Student: An aspartate sits in a loop just beyond a helix in our target, a response regulator receiver protein from Methanoregulaceae.

The target sequence is: MRPPLKIFYMEDDSQLADLLDCRLKKLGYDVCGHADNAGAAVDGIRTSEPDIALLDIELQGRNEGIAVGDYLLNNTDIPFVYMTGHDESEILEQARRTVPDGFLLKPFDERQLRVAVEMAMRKD

The starting nanobody is: EVQLVESGGGLVQTGDSLRLSCAASGSTSGIDIMAWFRQAPGKQRELVARVSDKGRLKYADFAKVRFTISRDTAKQTVYLQMSSLRPEDTAVYYCAVRRRGTWYWGQGTQVTVSS

Predicted structure:
């Protein structure tokens, strides 16, 4: 029996965080941690050693999610997927430079979430 | 201490292919990422591609279609196959490896693509 994937997520809206947490658990994932700011996210990821991270691009009106993605690119081999409600090309271009393993456009359903995780975990 | 030797760079024409090689020697146990970066004049160094010891690949957007990274673990060597080269690919290409949390860098090999 394979253990479930360990997922860390970063989301500062408590209602959206609760919804995401519930959806991940329903899909059979192990939510190993979460954070609502970049500093706590980096610390939590280092401690929990997730298989994949889900990062909201904007935290508290700032693009702190991209800083976490940059940290993961340069310091880990952990796949990460950005979650964003934005269609602004400048923000998305900045995010692309961190070489993420996918994007989820809010709002998304359980199927879209599962597909994004599965695609990010692909080795080829 | 890890030593990196790049080879395969040179002057080519638009549309040509090149294969870069980088051999790692010295204290190579514990290398978990092998990568290629590039730096054009006046620009910041940027990732081209990387491969982990578990086989996980990452490519910059400009490289996804035209470049292929591969690793020969027995030789401790990483390759970058570049095809359909364009003048904007002109840069110094650096081999890099990460060993136990520390990055080691080659001296770079020049790739120049003429029109």
């Amino acid at each position: 029996m394979r253990p479930p994937l360990k997922i860390f997520y970063m989301e500062d809206d408590s209602q959206l965080a609760d919804l995401l947490d519930c959806r991940l658990k329903k899909l059979g994932y192990d939510v190993c941690g979460h954070a609502d700011n970049a500093g706590a996210a980096v610390d939590g990821i280092r401690t929990s050693e997730p298989d994949i991270a889900l990062l909201d691009i904007e935290l508290q009106g700032r693009n702190e999610g991209i800083a976490v993605g940059d940290y993961l690119l340069n310091n880990t081999d952990i796949p990460f997927v950005y979650m964003t409600g934005h269609d602004e090309s400048e923000i998305l271009e900045q995010a692309r430079r961190t070489v993420p393993d996918g994007f989820l456009l809010k709002p998304f359903d359980e199927r879209q979430l599962r597909v994004a995780v599965e695609m990010a975990m692909r080795k080829d | 201490e890890v030593q990196l030797v790049e080879s395969g760079g040179g002057l080519v024409q638009t549309g040509d292919s090149l294969r870069l090689s980088c051999a790692a020697s010295g204290s190579t146990s514990g290398i978990d990422i092998m990568a290629w970066f590039r730096q054009a004049p006046g620009k910041q160094r940027e990732l081209v591609a990387r491969v982990s010891d578990k086989g996980r690949l990452k490519y910059a957007d400009f490289a996804k279609v035209r470049f292929t990274i591969s690793r020969d673990t027995a030789k401790q060597t990483v390759y970058l196959q570049m095809s359909s080269l364009r003048p904007e690919d002109t840069a110094v290409y650096y081999c890099a490896v990460r060993r136990r949390g520390t990055w080691y860098w080659g001296q770079g090999t020049q790739v120049t693509v003429s029109s």

Tutor: Every structure and binding effect here is computed, not measured. Numbering runs sequentially along each chain, without an antibody scheme.

Student: Is binding worse or better with the binder's CDR2 tyrosine 59 to valine?

Tutor: Neither; predicted binding is about unchanged. Neither version docks convincingly, so there are no contacts to compare, and the start remains our working design.

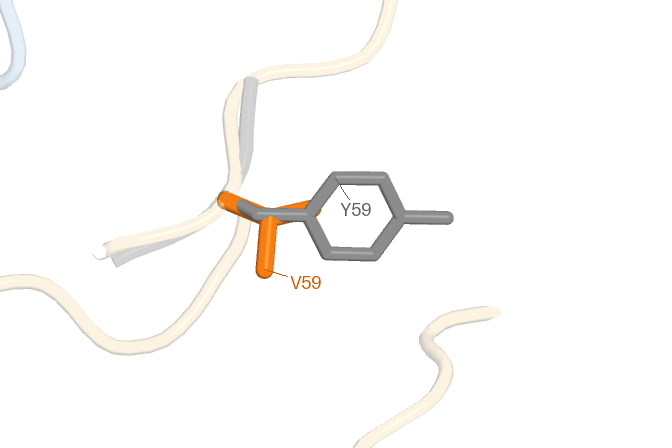
Tyrosine 59 to valine, with the old side chain gray and the new orange; target residues, blue when drawn, are out of range. Only one of the repeated predictions is pictured each time, with dashes for its possible hydrogen bonds; the text follows the consensus of the predictions, so the two can differ.

Student: In which direction does glycine 101 to glutamate, in CDR3, push binding?

Tutor: Upward, by prediction, and the working design takes it. The binder now has a credible pose, though its Glu101 makes no consistent target contact to explain that.

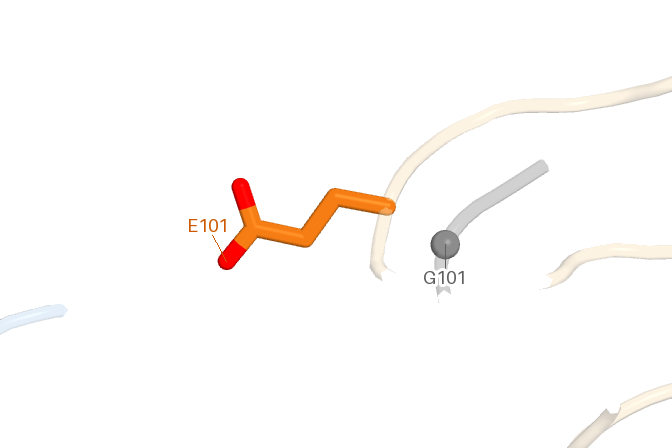
Glycine 101 to glutamate, with no target residue in range.

Student: Does lysine 54 to isoleucine, with arginine 98 to aspartate, improve affinity?

Tutor: No, predicted affinity drops sharply, and the pose becomes uncertain. CDR2's Lys54 grazes target Asp77, while CDR3's Arg98 lies against target Asn75 and hydrogen-bonds to its backbone. Aspartate cannot donate that bond, but either substitution could be responsible.

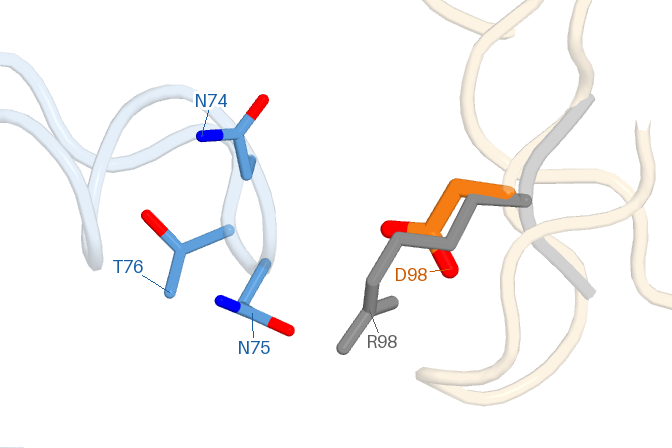
Arginine 98 to aspartate, overlaid beside target Asn74, Asn75 and Thr76.

Student: Is binding worse or better with serine 52 to asparagine?

Tutor: Worse, as modelled, with no reliable placement. Ser52, in CDR2, hydrogen-bonds to target Asp77, the loop aspartate. Asparagine can also donate hydrogen bonds, so its extra size may be the problem.

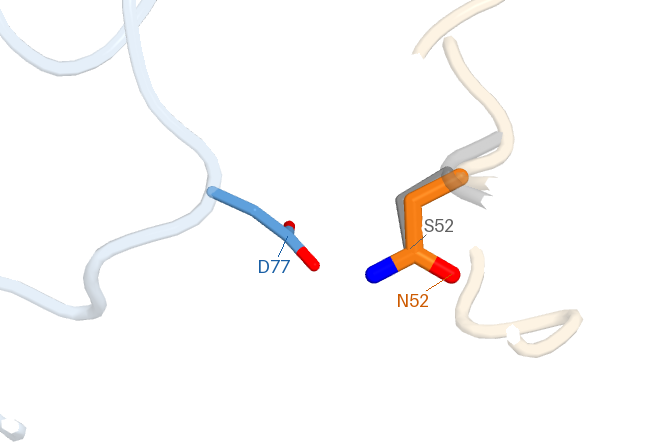
Serine 52 to asparagine, overlaid beside target Asp77.

Student: Which way does tyrosine 59 to valine push binding in the present working design?

Tutor: Nowhere; the prediction stays about level, so tyrosine stays. Either side chain only brushes target Val99.

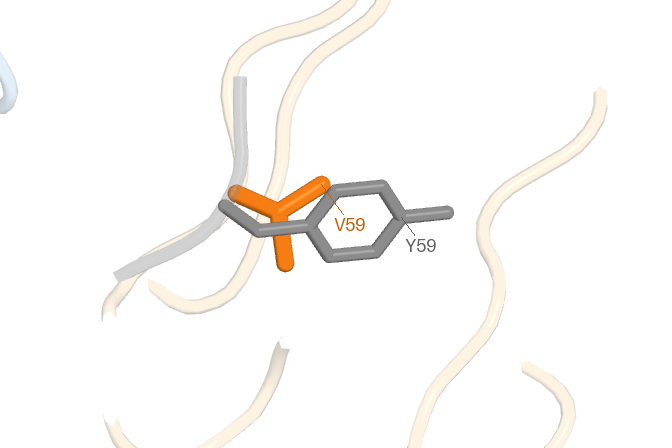
Tyrosine 59 to valine, with no target residue close enough to draw.

Student: Does tyrosine 59 to glycine, with tryptophan 103 to phenylalanine, improve affinity?

Tutor: No, computed affinity falls steeply, leaving no dependable pose. CDR3's Trp103 hydrogen-bonds to the backbone of target Asn74, and phenylalanine lacks its ring NH. Glycine gives up the light touch on target Val99 and may also loosen CDR2.

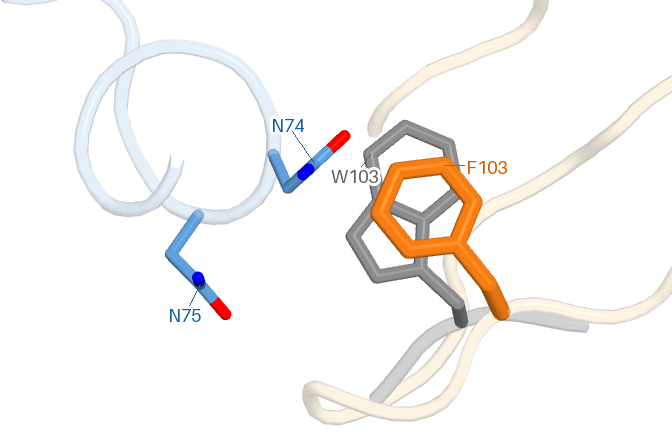
Tryptophan 103 to phenylalanine, near target Asn74 and Asn75.

Student: Is binding worse or better with serine 29 to phenylalanine?

Tutor: Neither, by prediction, and it is not kept. This CDR1 position makes no lasting target contact with either side chain.

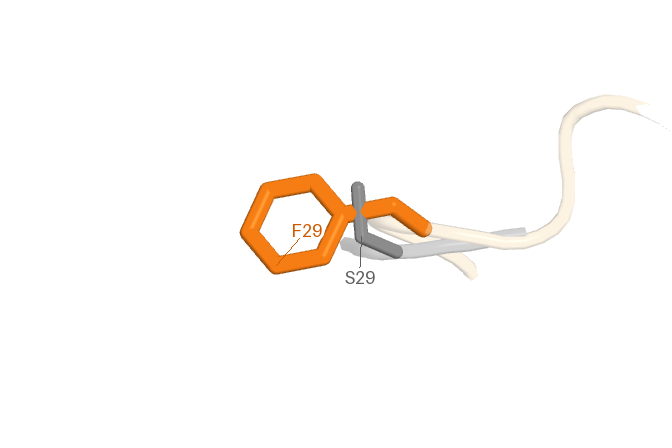
Serine 29 to phenylalanine, with no target residue in range.

Student: Where does arginine 56 to isoleucine, with tryptophan 103 to tyrosine, push binding?

Tutor: Far downward in the model, with no clear docking. CDR2's Arg56 rests against target Asp77 and Pro79 and forms salt bridges with target Asp77 and Asp101. Isoleucine removes that charge, and tyrosine may miss tryptophan's bond to target Asn74. This step cannot separate the two.

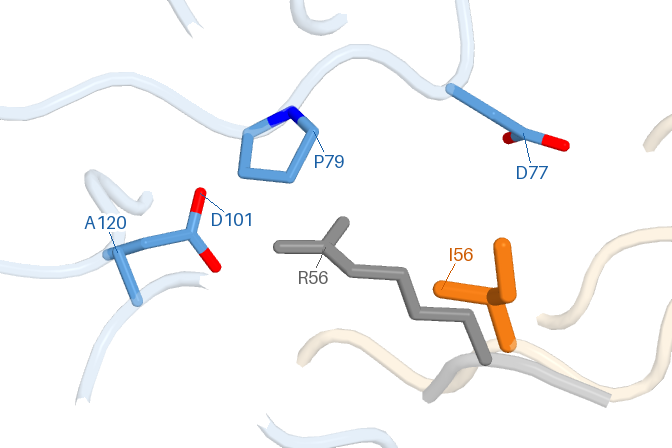
Arginine 56 to isoleucine, near target Asp77, Pro79 and Asp101.

Student: Does arginine 56 to threonine improve affinity?

Tutor: No, expected affinity drops heavily, and the pose is unresolved. Short, neutral threonine cannot reproduce the salt bridges to the two target aspartates, and apparently offers nothing to compensate.

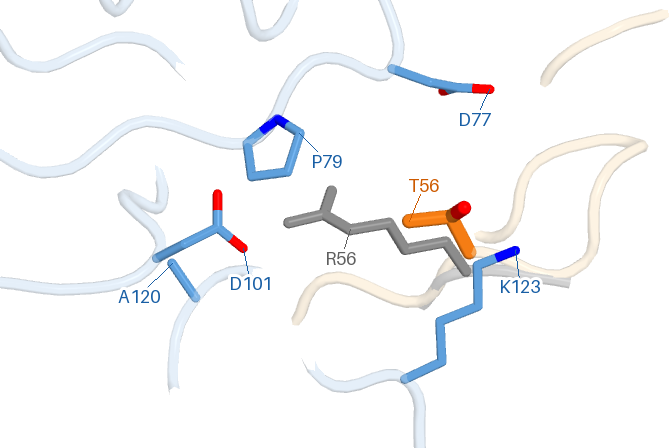
Arginine 56 to threonine, near target Asp77, Pro79 and Asp101.

Student: Is binding worse or better with serine 52 to tyrosine?

Tutor: Predicted binding is worse, with no settled pose. Tyrosine keeps a hydroxyl, but probably holds it too far out to mimic serine's bond to target Asp77.

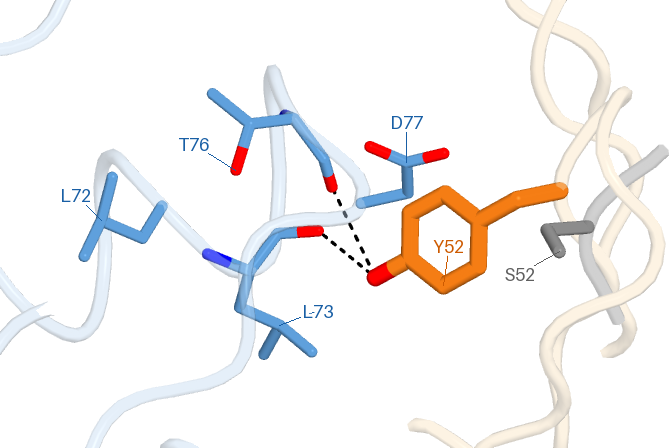
Serine 52 to tyrosine, near target Leu72, Leu73, Thr76 and Asp77.

Student: In which direction does tyrosine 59 to glycine, with tryptophan 103 to aspartate, push binding?

Tutor: Steeply downward, as computed, and docking becomes unreliable. Aspartate has neither tryptophan's broad ring nor its donor for target Asn74, though glycine, with no side chain to meet target Val99, again clouds the cause.

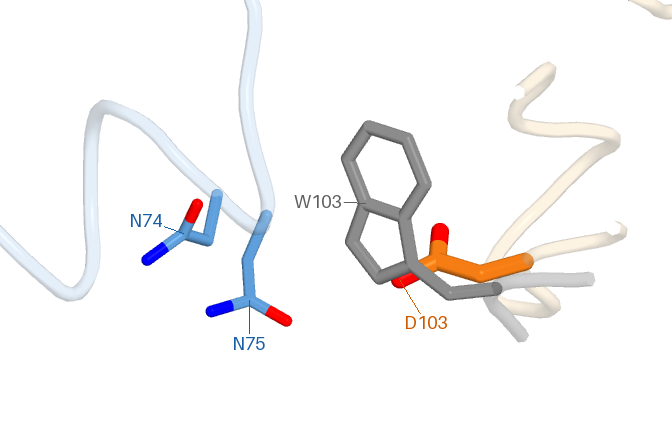
Tryptophan 103 to aspartate, near target Asn74 and Asn75.

Student: Does serine 29 to phenylalanine, with glutamate 101 to glycine, improve affinity?

Tutor: No, modelled affinity drops, and the pose is uncertain again. Phenylalanine alone is neutral, which implicates losing glutamate. Contacts don't explain it, since neither position steadily touches the target beforehand.

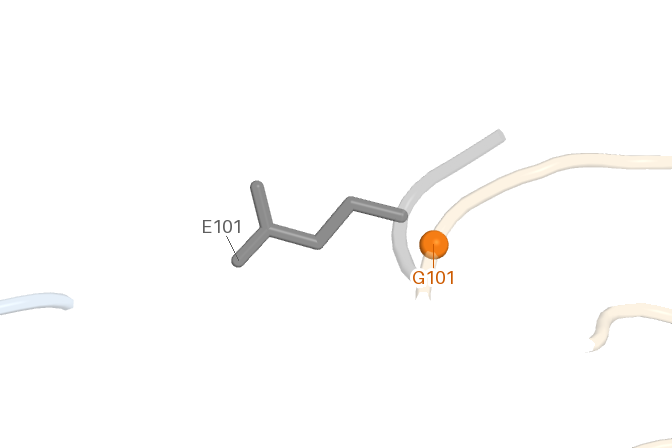
Glutamate 101 to glycine, with no target residue in range.

Student: Is binding worse or better with serine 52 to arginine and tyrosine 59 to asparagine?

Tutor: Worse in the prediction, without a trustworthy placement. Arginine's charge should suit target Asp77, but it may not fit where serine bonds. Replacing the tyrosine beside target Val99 could also contribute.

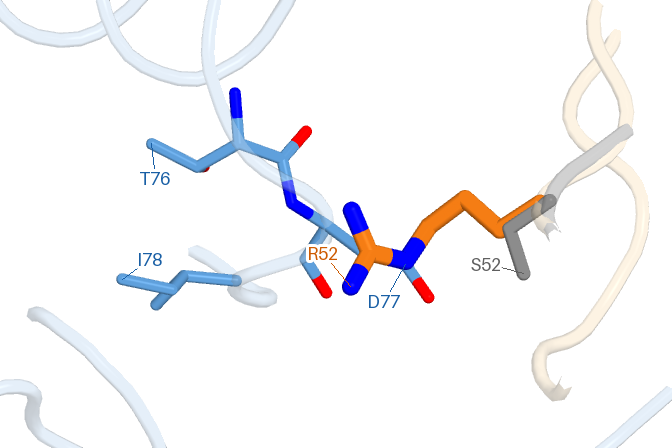
Serine 52 to arginine, overlaid beside target Thr76, Asp77 and Ile78.

Student: Which way does arginine 56 to valine, with tyrosine 59 to valine, push binding?

Tutor: Strongly upward, by prediction, and both join the working design. Binder Val56 sits against target Asp77, giving up both salt bridges and the contact with target Pro79, while binder Val59 still skims target Val99. Binder Arg98 trades its bond to the backbone of target Asn75 for bonds to that residue's side chain and the backbone of target Asn74.

Val59 alone is neutral, which points to Val56 or the pairing. Valine may allow better seating, though contacts don't explain why similarly shaped threonine fares so differently.

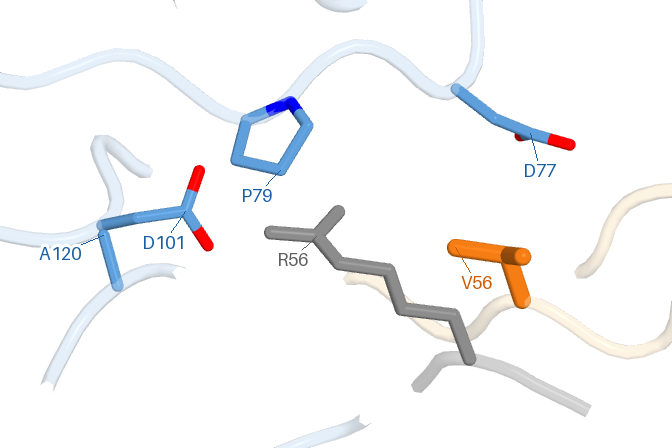
Arginine 56 to valine, near target Asp77, Pro79 and Asp101.

Student: Does serine 52 to lysine improve affinity?

Tutor: No, predicted affinity plunges, and no clear pose remains. Even a positive charge fails to replace serine's bond to target Asp77, again suggesting limited room.

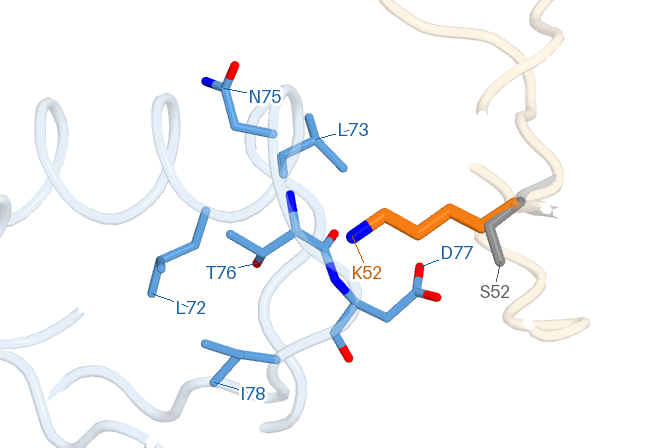
Serine 52 to lysine, overlaid beside target Leu73, Thr76 and Asp77.

Student: Is binding worse or better with lysine 54 to tyrosine?

Tutor: Far worse, as modelled, with docking in doubt. Lysine's glancing contact with target Asp77 hardly explains so much, although its charge may help near that acid.

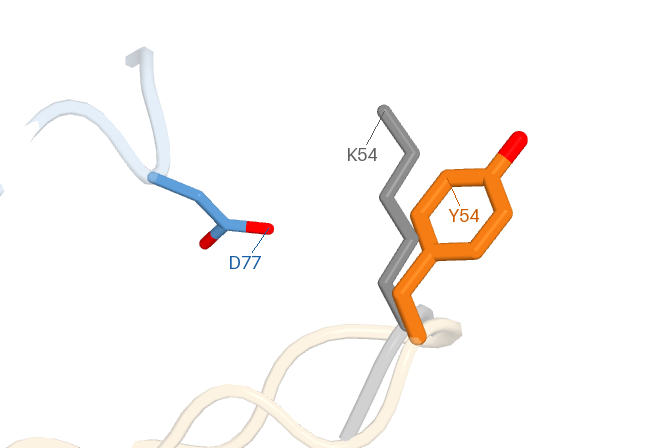
Lysine 54 to tyrosine, overlaid beside target Asp77.

Student: Where does aspartate 32 to proline push binding?

Tutor: Far upward in the prediction, so the working design gains it. Neither residue steadily contacts the target; proline may stiffen CDR1, or removing a negative charge may suit this acidic site. Elsewhere, binder Arg98 shifts its packing from target Asn75 to Asn74, and binder Glu101 settles against target Asn75.

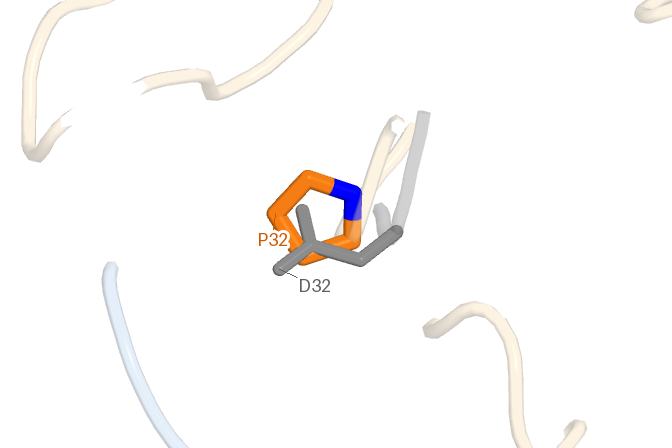
Aspartate 32 to proline, with no target residue in range.

Student: Does isoleucine 33 to arginine, with arginine 50 to histidine, improve affinity?

Tutor: No, computed affinity drops greatly, and the pose changes. Beforehand, CDR1's Ile33 lies against target Asn74 and Asn75. CDR2's Arg50 leans on target Leu73, hydrogen-bonds to the target backbone at Leu73 and Thr76, and forms a salt bridge with target Asp77. Afterwards, the new Arg33 takes over those arginine contacts and His50 meets target Val99. Recreating contacts from another position apparently cannot replace the original fit.

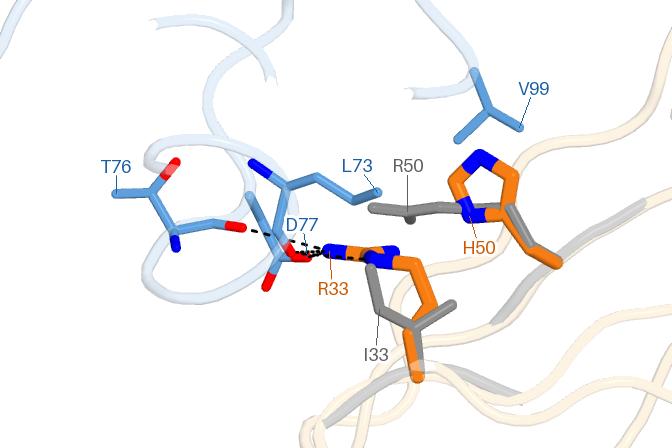
Isoleucine 33 to arginine and arginine 50 to histidine, overlaid beside target Leu73, Thr76, Asp77 and Val99.

Student: Is binding worse or better with lysine 58 to phenylalanine and tryptophan 103 to tyrosine?

Tutor: Much worse, by prediction, with no convincing pose. CDR2's Lys58 lies along target Leu73 and Val99, bonds to the latter's backbone and forms a salt bridge with target Asp101. Phenylalanine can make neither polar interaction. Binder Trp103 now nestles against target Asn74, so replacing it may cost something too.

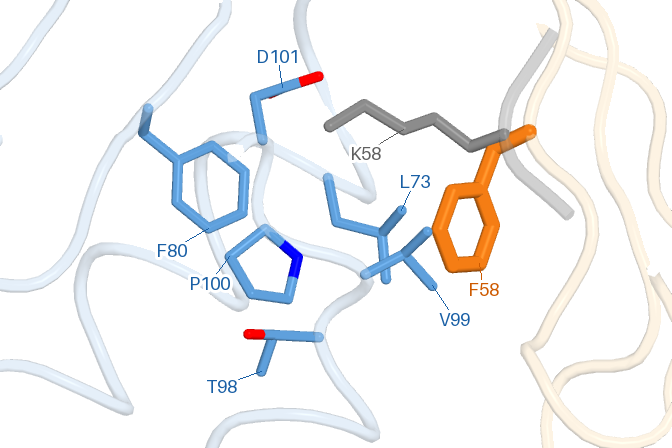
Lysine 58 to phenylalanine, overlaid beside target Leu73, Val99 and Asp101.

Student: Which design is best overall?

Tutor: The one carrying Pro32, Val56, Val59 and Glu101. It is predicted to bind far better than the start, with a confidently modelled interface.

Its sequence is: EVQLVESGGGLVQTGDSLRLSCAASGSTSGIPIMAWFRQAPGKQRELVARVSDKGVLKVADFAKVRFTISRDTAKQTVYLQMSSLRPEDTAVYYCAVRRRETWYWGQGTQVTVSS

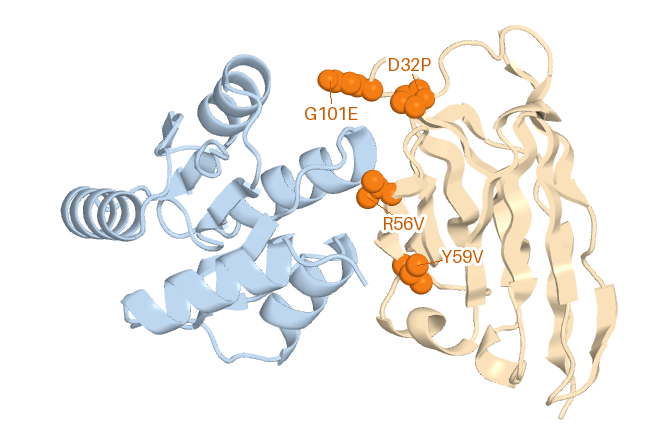
The final complex, with the target pale blue, the binder pale orange and the substituted side chains as orange spheres.

Student: What does this target want from a binder?

Tutor: The predictions favor surrounding target Asp77 with an arginine at binder position 50, a small hydroxyl at 52 and a compact valine at 56, paired with valine at 59. Binder Lys58 supplies a positive charge for target Asp101 and joins framework Leu47 against target Leu73.

At target Asn74 and Asn75, they favor packing from binder Ile33 and Trp103 and hydrogen bonds from Arg98. Binder Glu101 ultimately forms a salt bridge with target Arg46 and a hydrogen bond with target Tyr71, while binder Pro32 seems to help indirectly.

They disfavor larger residues at binder position 52, tyrosine at 54 and threonine at 56. Replacing binder residues 33, 50, 58, 98 or 103 also looks risky, though that evidence comes only from paired substitutions.